# Designing a minibinder against a SoxZ domain protein

The target is a sulphur oxidation protein SoxZ domain-containing protein from unclassified Nitrospirota, and the sequence shown may be one domain of it.

Target sequence: MAQVTAPTIILKSGYKKGNNVEVRVKVKYNSTTGLKFVDGKFLPADKPADYISKVEIFYGKELVSQFDLTAATSPNPLFRFRLTLDRAEPIKAVVTNNGGQKAETAQAVSF

The site centers on two target strands, roughly E62–D68 and L78–T84, and the loop joining them. It mixes hydrophobic side chains with charged ones.

The starting 81-residue minibinder: SKEKKEELIKKANEVLEKRGAGEYRVIFFEDEEDDGVNSPDYDAGDFNPNKRKFTYLAFDLDFISEEELRAIIKARFGIDL

Predicted starting complex, target first:
């Protein structure tokens, strides 16, 4: 299984309180679908599926969104979303692979 | 085809909205820019903290058959497409 590492939160500087801003969460994960492509068909591969299955986004202590993923994801996924920054609390991203391993990162928000 | 899969996702989201399960969305990979380091881009839209949270079921349509997409959506949401 690939190693789950802390995701990267990308948030442009220069935001002000109350701004609706774009946030990106980048996950470095060398995933496999568990499939191989043979003669135009997807067949089971020898290696099992190994992928990020869940990304949880917190603003402060509040879970504000969750991405549920399947084996049908490519490696190194990037999640892009918008968030209204109305308080000085961190944005936290928690990533979980389909084996239950987790990693997290937090990004401070200040005005 | 990718067009057909996109149509299935649109139909699934319409059902979710009608059920009042509007906190749930099905989304897929959109590649808006290739700068050589981009990963697949799962655009979730606006997380408005005014009491609407979204949970996204996300796919890369290059890695899923139409049959698998239908099956997963049925298993997760009980929607027959």
């Amino acid at each position: 299984m690939a190693q789950v590492t802390a995701p990267t939160i990308i948030l442009k500087s220069g935001y002000k309180k109350g701004n609706n801003v774009e946030v990106r969460v980048k996950v470095k994960y060398n995933s496999t679908t568990g499939l191989k492509f043979v003669d135009g068909k997807f067949l089971p591969a020898d290696k099992p599926a190994d992928y990020i299955s869940k990304v949880e986004i917190f603003y402060g202590k509040e879970l504000v969104s969750q991405f549920d993923l399947t084996a049908a994801t490519s490696p190194n996924p990037l999640f892009r979303f918008r968030l209204t920054l109305d308080r000085a609390e961190p944005i936290k991203a928690v990533v979980t692979n389909n084996g239950g391993q987790k990693a997290e990162t937090a990004q401070a928000v200040s005005f | 085809s990718k067009e057909k899969k996109e149509e299935l996702i649109k139909k699934a989201n319409e059902v979710l909205e009608k059920r009042g399960a509007g906190e749930y969305r099905v989304i897929f990979f959109e590649d808006e820019e290739d700068d050589g380091v981009n990963s697949p881009d799962y655009d979730a839209g606006d997380f408005n903290p005014n009491k609407r949270k979204f949970t996204y079921l996300a796919f890369d349509l290059d890695f899923i058959s139409e049959e698998e997409l239908r099956a997963i959506i049925k298993a997760r949401f009980g929607i027959d497409l």

All structures and outcomes here come from computation, and no affinity is measured. Each trial is compared with the parent sequence, meaning the best design so far.

## Trial 1: F54M

F54 lies in the binder's fourth strand. Its contacts are unknown, because the starting design cannot be docked with confidence.

Predicted binding is stronger, and F54M is kept. The backbone of M54 hydrogen-bonds to that of target V64 and Q66. A flexible, unbranched side chain may let the strands approach more easily than a rigid ring does.

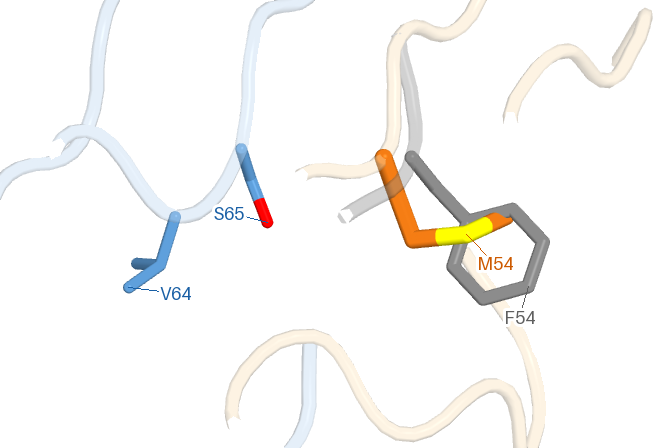
F54M near target V64 and S65, with the old side chain gray, the new one orange and target residues blue. These views use one predicted model apiece and draw its polar contacts as dashes; the text follows the consensus of the predictions, so the two can differ.

## Trial 2: F63Y

Binder F63, in a loop, rests against target T33, A72, T73 and S74.

Predicted binding is essentially unchanged, so the parent sequence stays. Tyrosine touches the same four residues, suggesting that the ring does the work and the hydroxyl adds little.

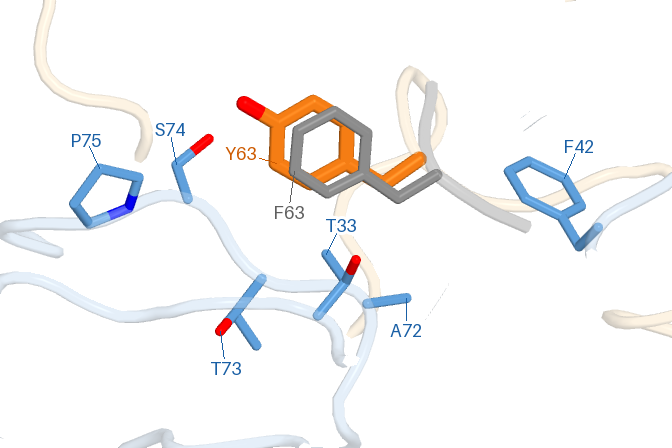
F63Y with target T33, A72, T73 and S74.

## Trial 3: I27M+N50V

In the binder's first strand, I27 packs against target F67. Loop residue N50 touches target L83 and T84 and hydrogen-bonds to the T84 backbone.

The predicted effect is strongly negative, and both edits are dropped. No reliable binding mode remains. Valine cannot make a side-chain hydrogen bond, and methionine may fit F67 less well, but either edit could be responsible.

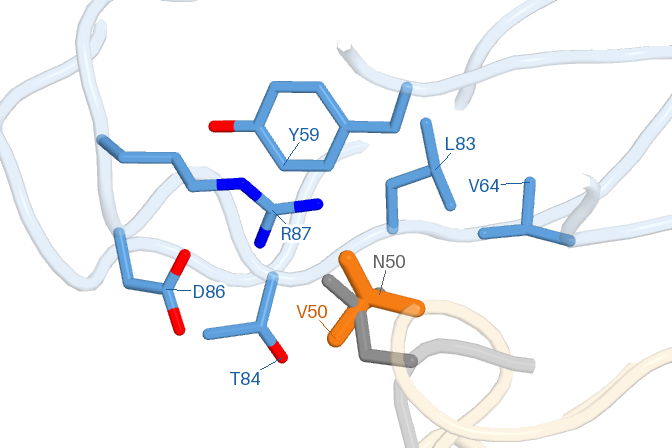
N50V near target L83 and T84.

## Trial 4: N38Y+F47I

N38, in the binder's third strand, has no consistent target contact, and loop residue F47 only grazes target R82.

The pair is predicted to improve binding and is carried forward. Y38 packs against target L69, P77 and F79, hydrogen-bonds to T73 and the S74 backbone, and pairs its backbone with L78 and R80. Binder V37 and S39 gain contacts with L78 and R80 respectively, while I47 makes no steady contact. Tyrosine plausibly suits this hydrophobic patch with its polar rim, though its share of the gain is not isolated.

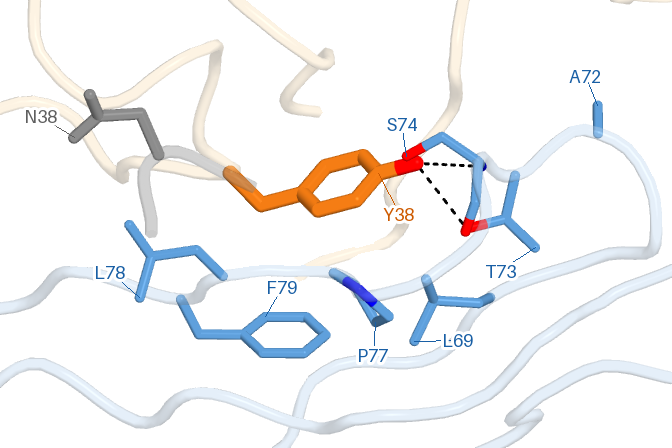
N38Y near target L69, T73, P77 and F79, with the old binder overlaid on the new pose.

## Trial 5: Y56I

Binder Y56, in the fourth strand, pairs its backbone with target Q66 and D68 and packs against F67.

Predicted binding is much weaker, and the edit is discarded. The model no longer finds a dependable pose. Isoleucine favors strands too, so the likelier problem is losing the broad aromatic surface beside F67.

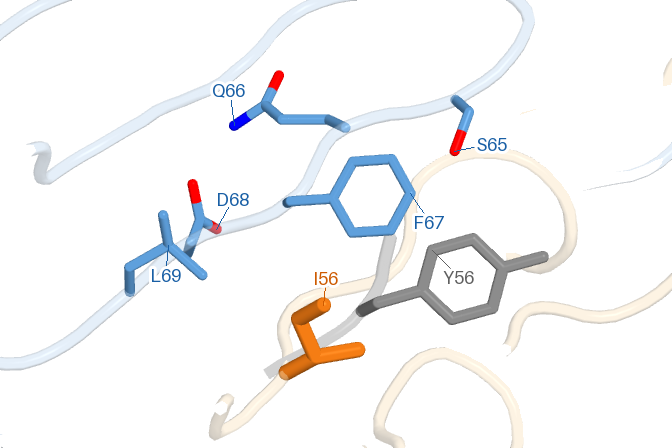
Y56I beside target Q66, F67 and D68.

## Trial 6: A58M+F59Y

Further along that strand, A58 forms a backbone hydrogen bond with target D68, and F59 lightly touches T70 and A72.

Together the edits are predicted to impair binding severely, and neither is kept. The binder's placement becomes uncertain. Methionine may crowd the strand pairing, or the added hydroxyl may fit poorly.

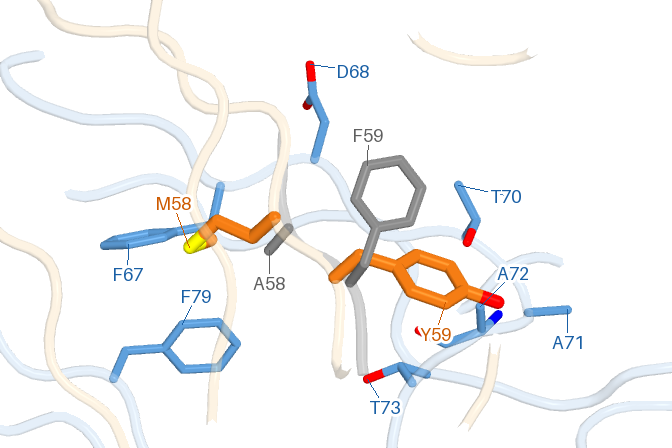
A58M+F59Y near target D68, T70 and A72, with the variant overlaid on the earlier pose.

## Trial 7: D60P

Binder loop residue D60 makes a backbone hydrogen bond with target A72 and lies against T73.

The predicted effect is large and negative, so D60 stays. No credible pose is found. Proline lacks an amide hydrogen and restricts the backbone, which probably disrupts the pairing with A72.

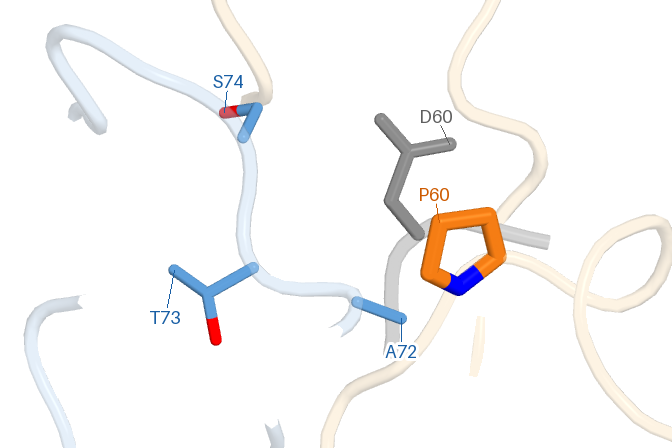
D60P beside target A72, T73 and S74.

## Trial 8: K53V+A58V

K53, in a binder loop, packs against target L63 and Q66, while A58 pairs with the D68 backbone.

Predicted binding is weaker, and the parent sequence stands. V53 reaches only L63. V58 keeps its backbone bond and adds contact with target F67, but binder Y38 loses L69, T73 and P77. Extra bulk at 58 may displace the neighboring contacts, although the shorter residue at 53 could also matter.

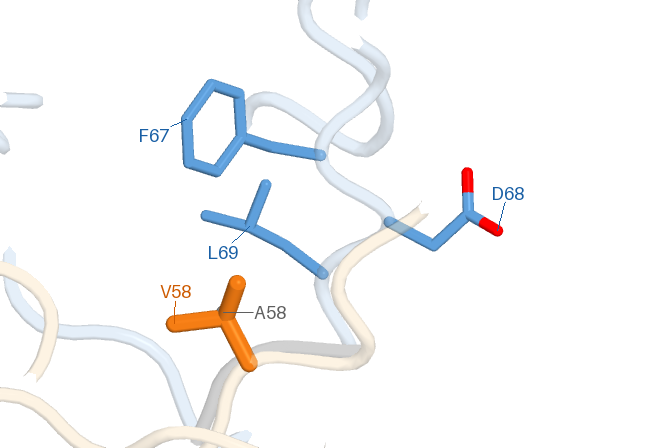
A58V near target F67, D68 and L69.

## Trial 9: E32Q+F59W

E32, in the binder's second strand, forms a salt bridge with target R80. F59 skims target T70 and A72.

This combination is predicted to impair binding greatly and is set aside. The complex loses its well-defined pose. Glutamine removes the charge that complements R80, and tryptophan may be too large, but the two effects cannot be separated.

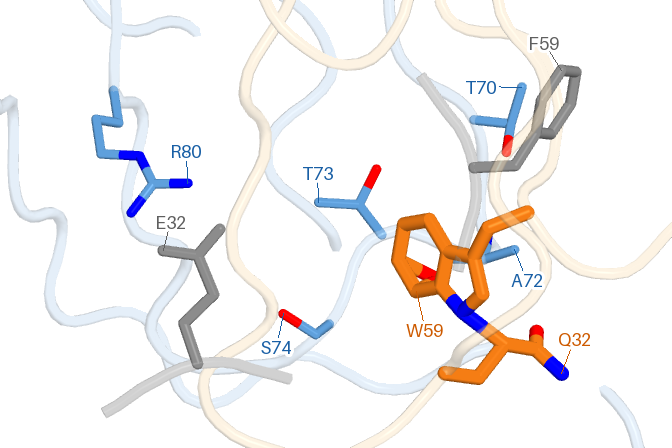
E32Q+F59W with target R80, T70 and A72.

## Trial 10: S39T+M54E

Binder S39, in the third strand, touches and hydrogen-bonds to target R80. M54 pairs with the backbone of V64 and Q66.

Predicted binding is far weaker, so both edits are dropped. The variant cannot be placed reliably. A charge at 54 may be costly beside the paired strands, or threonine's methyl may disturb the R80 contact.

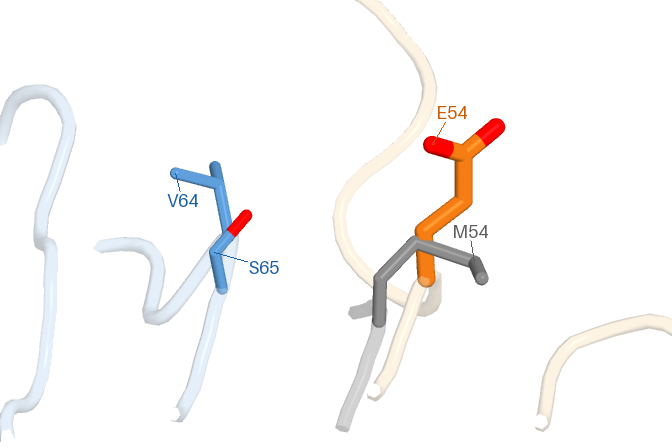
M54E near target V64 and S65, with the variant overlaid on the earlier pose.

## Trial 11: R76I

From the binder's second helix, R76 forms a salt bridge with target D68.

The predicted effect is sharply negative, and arginine is retained. No convincing pose survives. Isoleucine has neither the reach nor the charge to meet D68, which suggests that this salt bridge helps hold the binder in place.

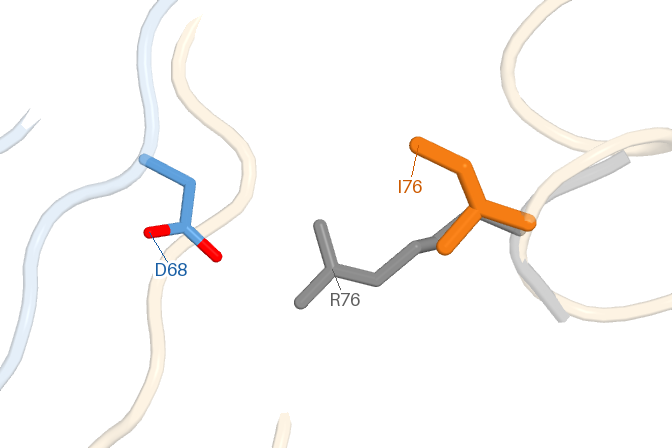
R76I with target D68, with the variant overlaid on the earlier pose.

## Trial 12: I27L+L57V

Binder strand residues I27 and L57 pack against target F67 and D68, respectively.

The edits are predicted to impair binding and are not adopted. L27 still meets F67, but the shorter V57 hardly reaches D68, and binder Y38 loses L69 and T73. Even conservative changes appear able to loosen the packing here.

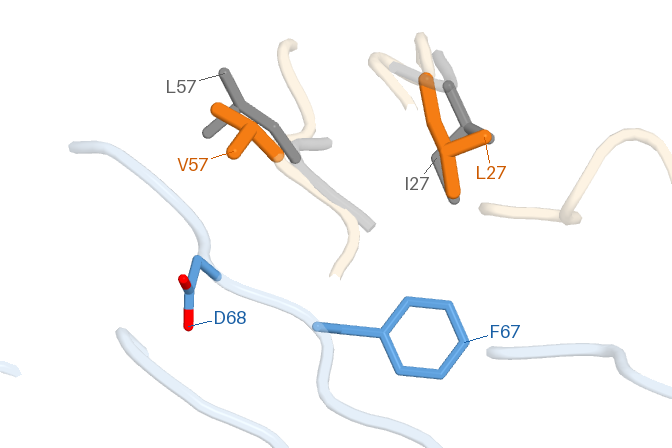
I27L+L57V beside target F67 and D68.

## Trial 13: F29S

F29, in a binder loop, lies against target S74.

The predicted effect is positive, and F29S joins the parent sequence. Serine only brushes S74, while binder G36 gains a backbone hydrogen bond with target L78 and K53 loses contact with Q66. Removing the ring may give the binder room to settle against the L78 strand.

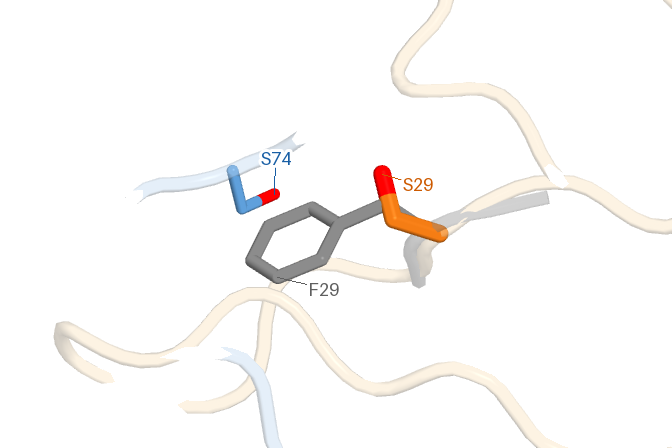
F29S near target S74.

## Trial 14: V37T

V37, in the binder's third strand, packs against target L78 and R80.

Predicted binding is stronger, so the edit is kept. The pose shifts, leaving T37 without a steady contact. Binder S39 now meets target N76, and P40 meets S74 and P77, while G36 loses its bond to L78 and Y38 loses L69 and its S74 bond. A more polar residue may favor this new arrangement, but its own contacts do not explain the gain.

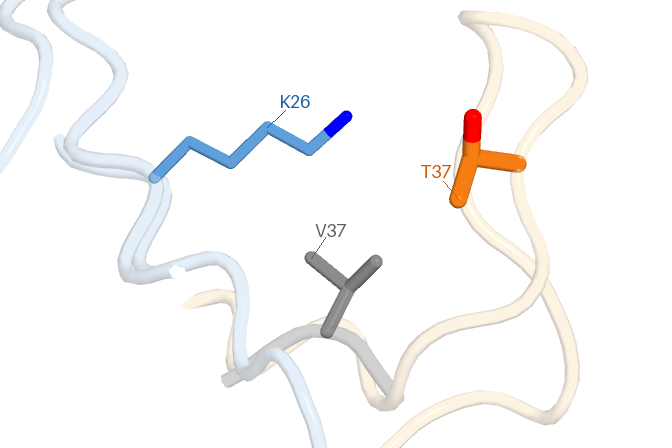
V37T near target K26, with the old binder overlaid on the new pose.

## Trial 15: M54K+D60L

The backbone of binder M54 now bonds with target V64, S65 and Q66. D60 pairs with A72, touches T73 and hydrogen-bonds to S74.

Predicted binding is much weaker, and neither edit is kept. The docking becomes unreliable. Leucine cannot make a side-chain hydrogen bond to S74, and lysine again puts a charge at 54, so either may contribute.

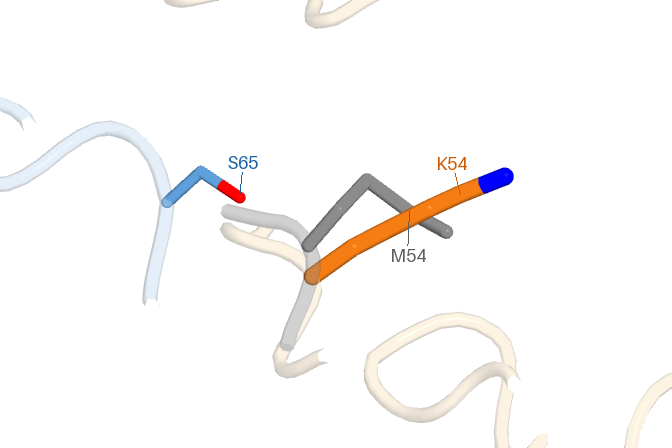
M54K near target S65.

## Trial 16: L57R

L57, in the binder's fourth strand, rests against target D68.

The edit is predicted to impair binding heavily and is discarded. No trustworthy pose remains, despite the opposite charges. Arginine may disrupt leucine's packing or crowd binder R76, which already pairs with D68.

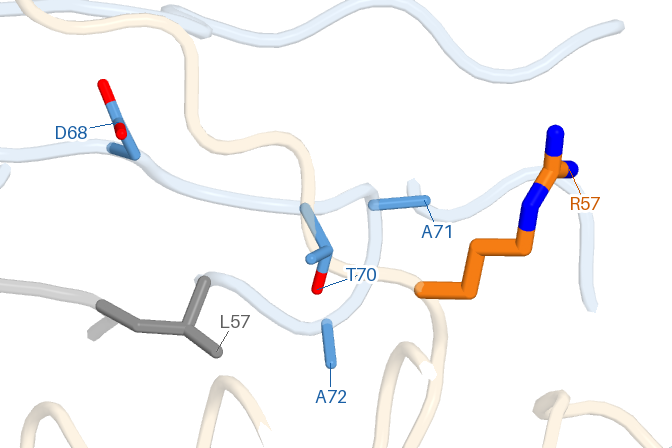
L57R near target D68 and T70, with the variant overlaid on the earlier pose.

## Trial 17: D46S+R76A

Binder loop residue D46 makes glancing contact with target N20 and R82, and R76 bridges to D68.

The predicted effect is strongly negative, leaving the parent sequence in place. S46 grazes R82, and A76 has no stable partner. Binder D41, D43 and A44 gain contacts around target R80 and F81, but G45 loses its backbone bond to R82. Given the result for R76I, the missing salt bridge is the likelier cause.

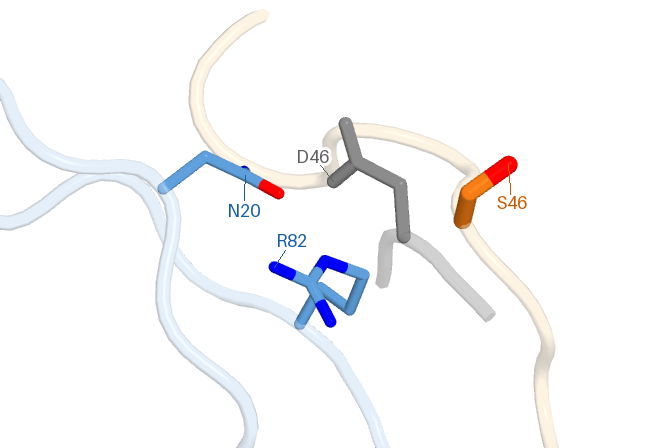
D46S near target N20 and R82.

## Trial 18: D41E

D41, in the binder's third strand, forms a salt bridge with target R80.

Predicted binding barely changes, so the edit is not carried forward. E41 preserves the bridge and reaches target L78, and binder D43 also pairs with R80. Either acid seems to serve about equally well.

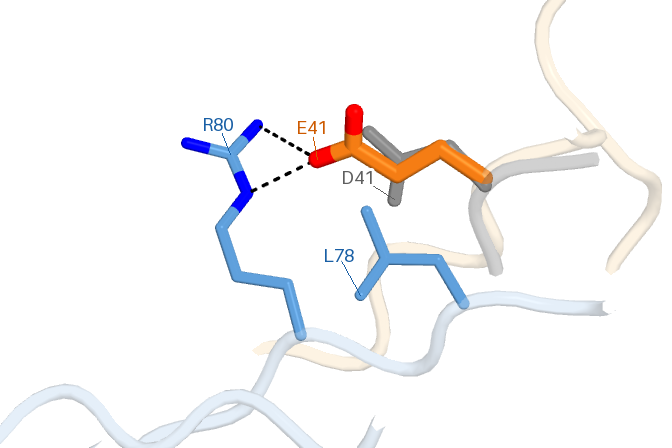
D41E with target L78 and R80.

## Trial 19: D41V+I47N

D41 bridges to target R80. In the current pose, binder loop residue I47 packs against target I57, S65, F81 and L83 and pairs with the R82 backbone.

Predicted binding is stronger, and both edits are kept. V41 packs against L78 and R80, while binder D43 takes over the salt bridge. N47 hardly touches R82, but binder A44 gains contact with F81 and N48 hydrogen-bonds to T84. Valine's strand preference and nonpolar surface may help, as may a rearranged loop, but neither edit is tested alone.

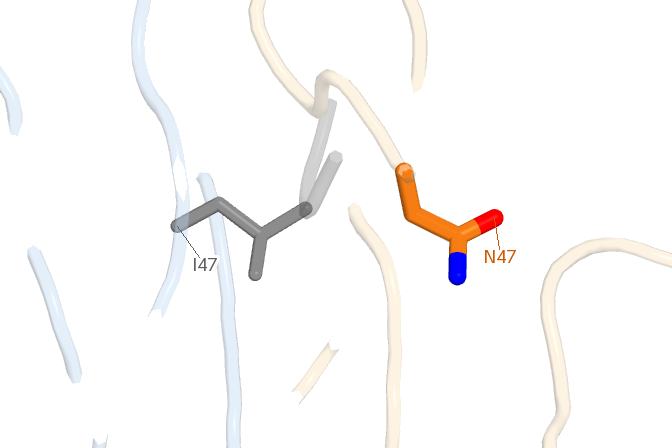
I47N, with the old binder overlaid on the new pose and no target residue close enough to draw.

## The resulting design

The best design is that of trial 19, which differs from the start by F29S+V37T+N38Y+D41V+F47N+F54M. Its predicted binding is far stronger, and its interface is modelled with confidence.

Final sequence: SKEKKEELIKKANEVLEKRGAGEYRVIFSEDEEDDGTYSPVYDAGDNNPNKRKMTYLAFDLDFISEEELRAIIKARFGIDL

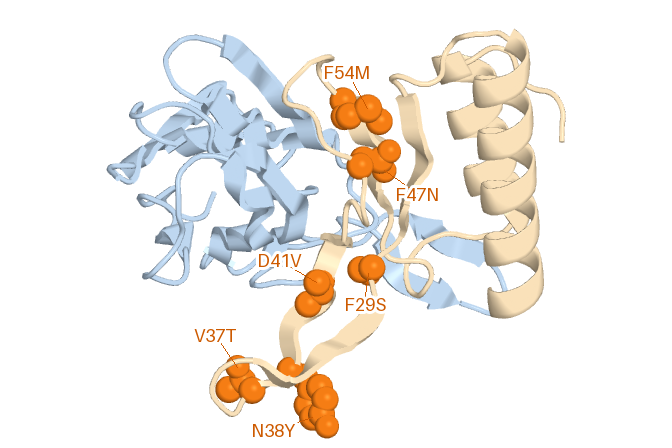
The final complex, with the target pale blue, the binder pale orange and side chains that differ from the start as orange spheres.

## What this target wants from a binder

The predictions favor backbone pairing along both target strands. Binder M54, Y56 and A58 pair with target V64, Q66 and D68, and D60 continues onto A72. Binder P40, Y42 and A44 pair with L78 and R80.

They also favor hydrophobic cover: I27 and an aromatic Y56 on target F67, V41 on L78, and an aromatic ring at 63 against the A72 loop. A tyrosine suits the target's L69, P77 and F79 patch, with binder Y42 finally filling the place Y38 once held. Position 54 does better with methionine than phenylalanine, 29 with serine, and 37 with threonine.

Complementary charges surround this packing. Binder R76 meets target D68, E32 and D43 meet R80, and D34 meets R24 and K26, with R76 the best supported by the trials.

The predictions argue against isoleucine at 56, arginine at 57, proline at 60 and removing the charge at 76. Charges at 54 and larger residues at 58 or 59 also look unfavorable, though they appear only in paired edits.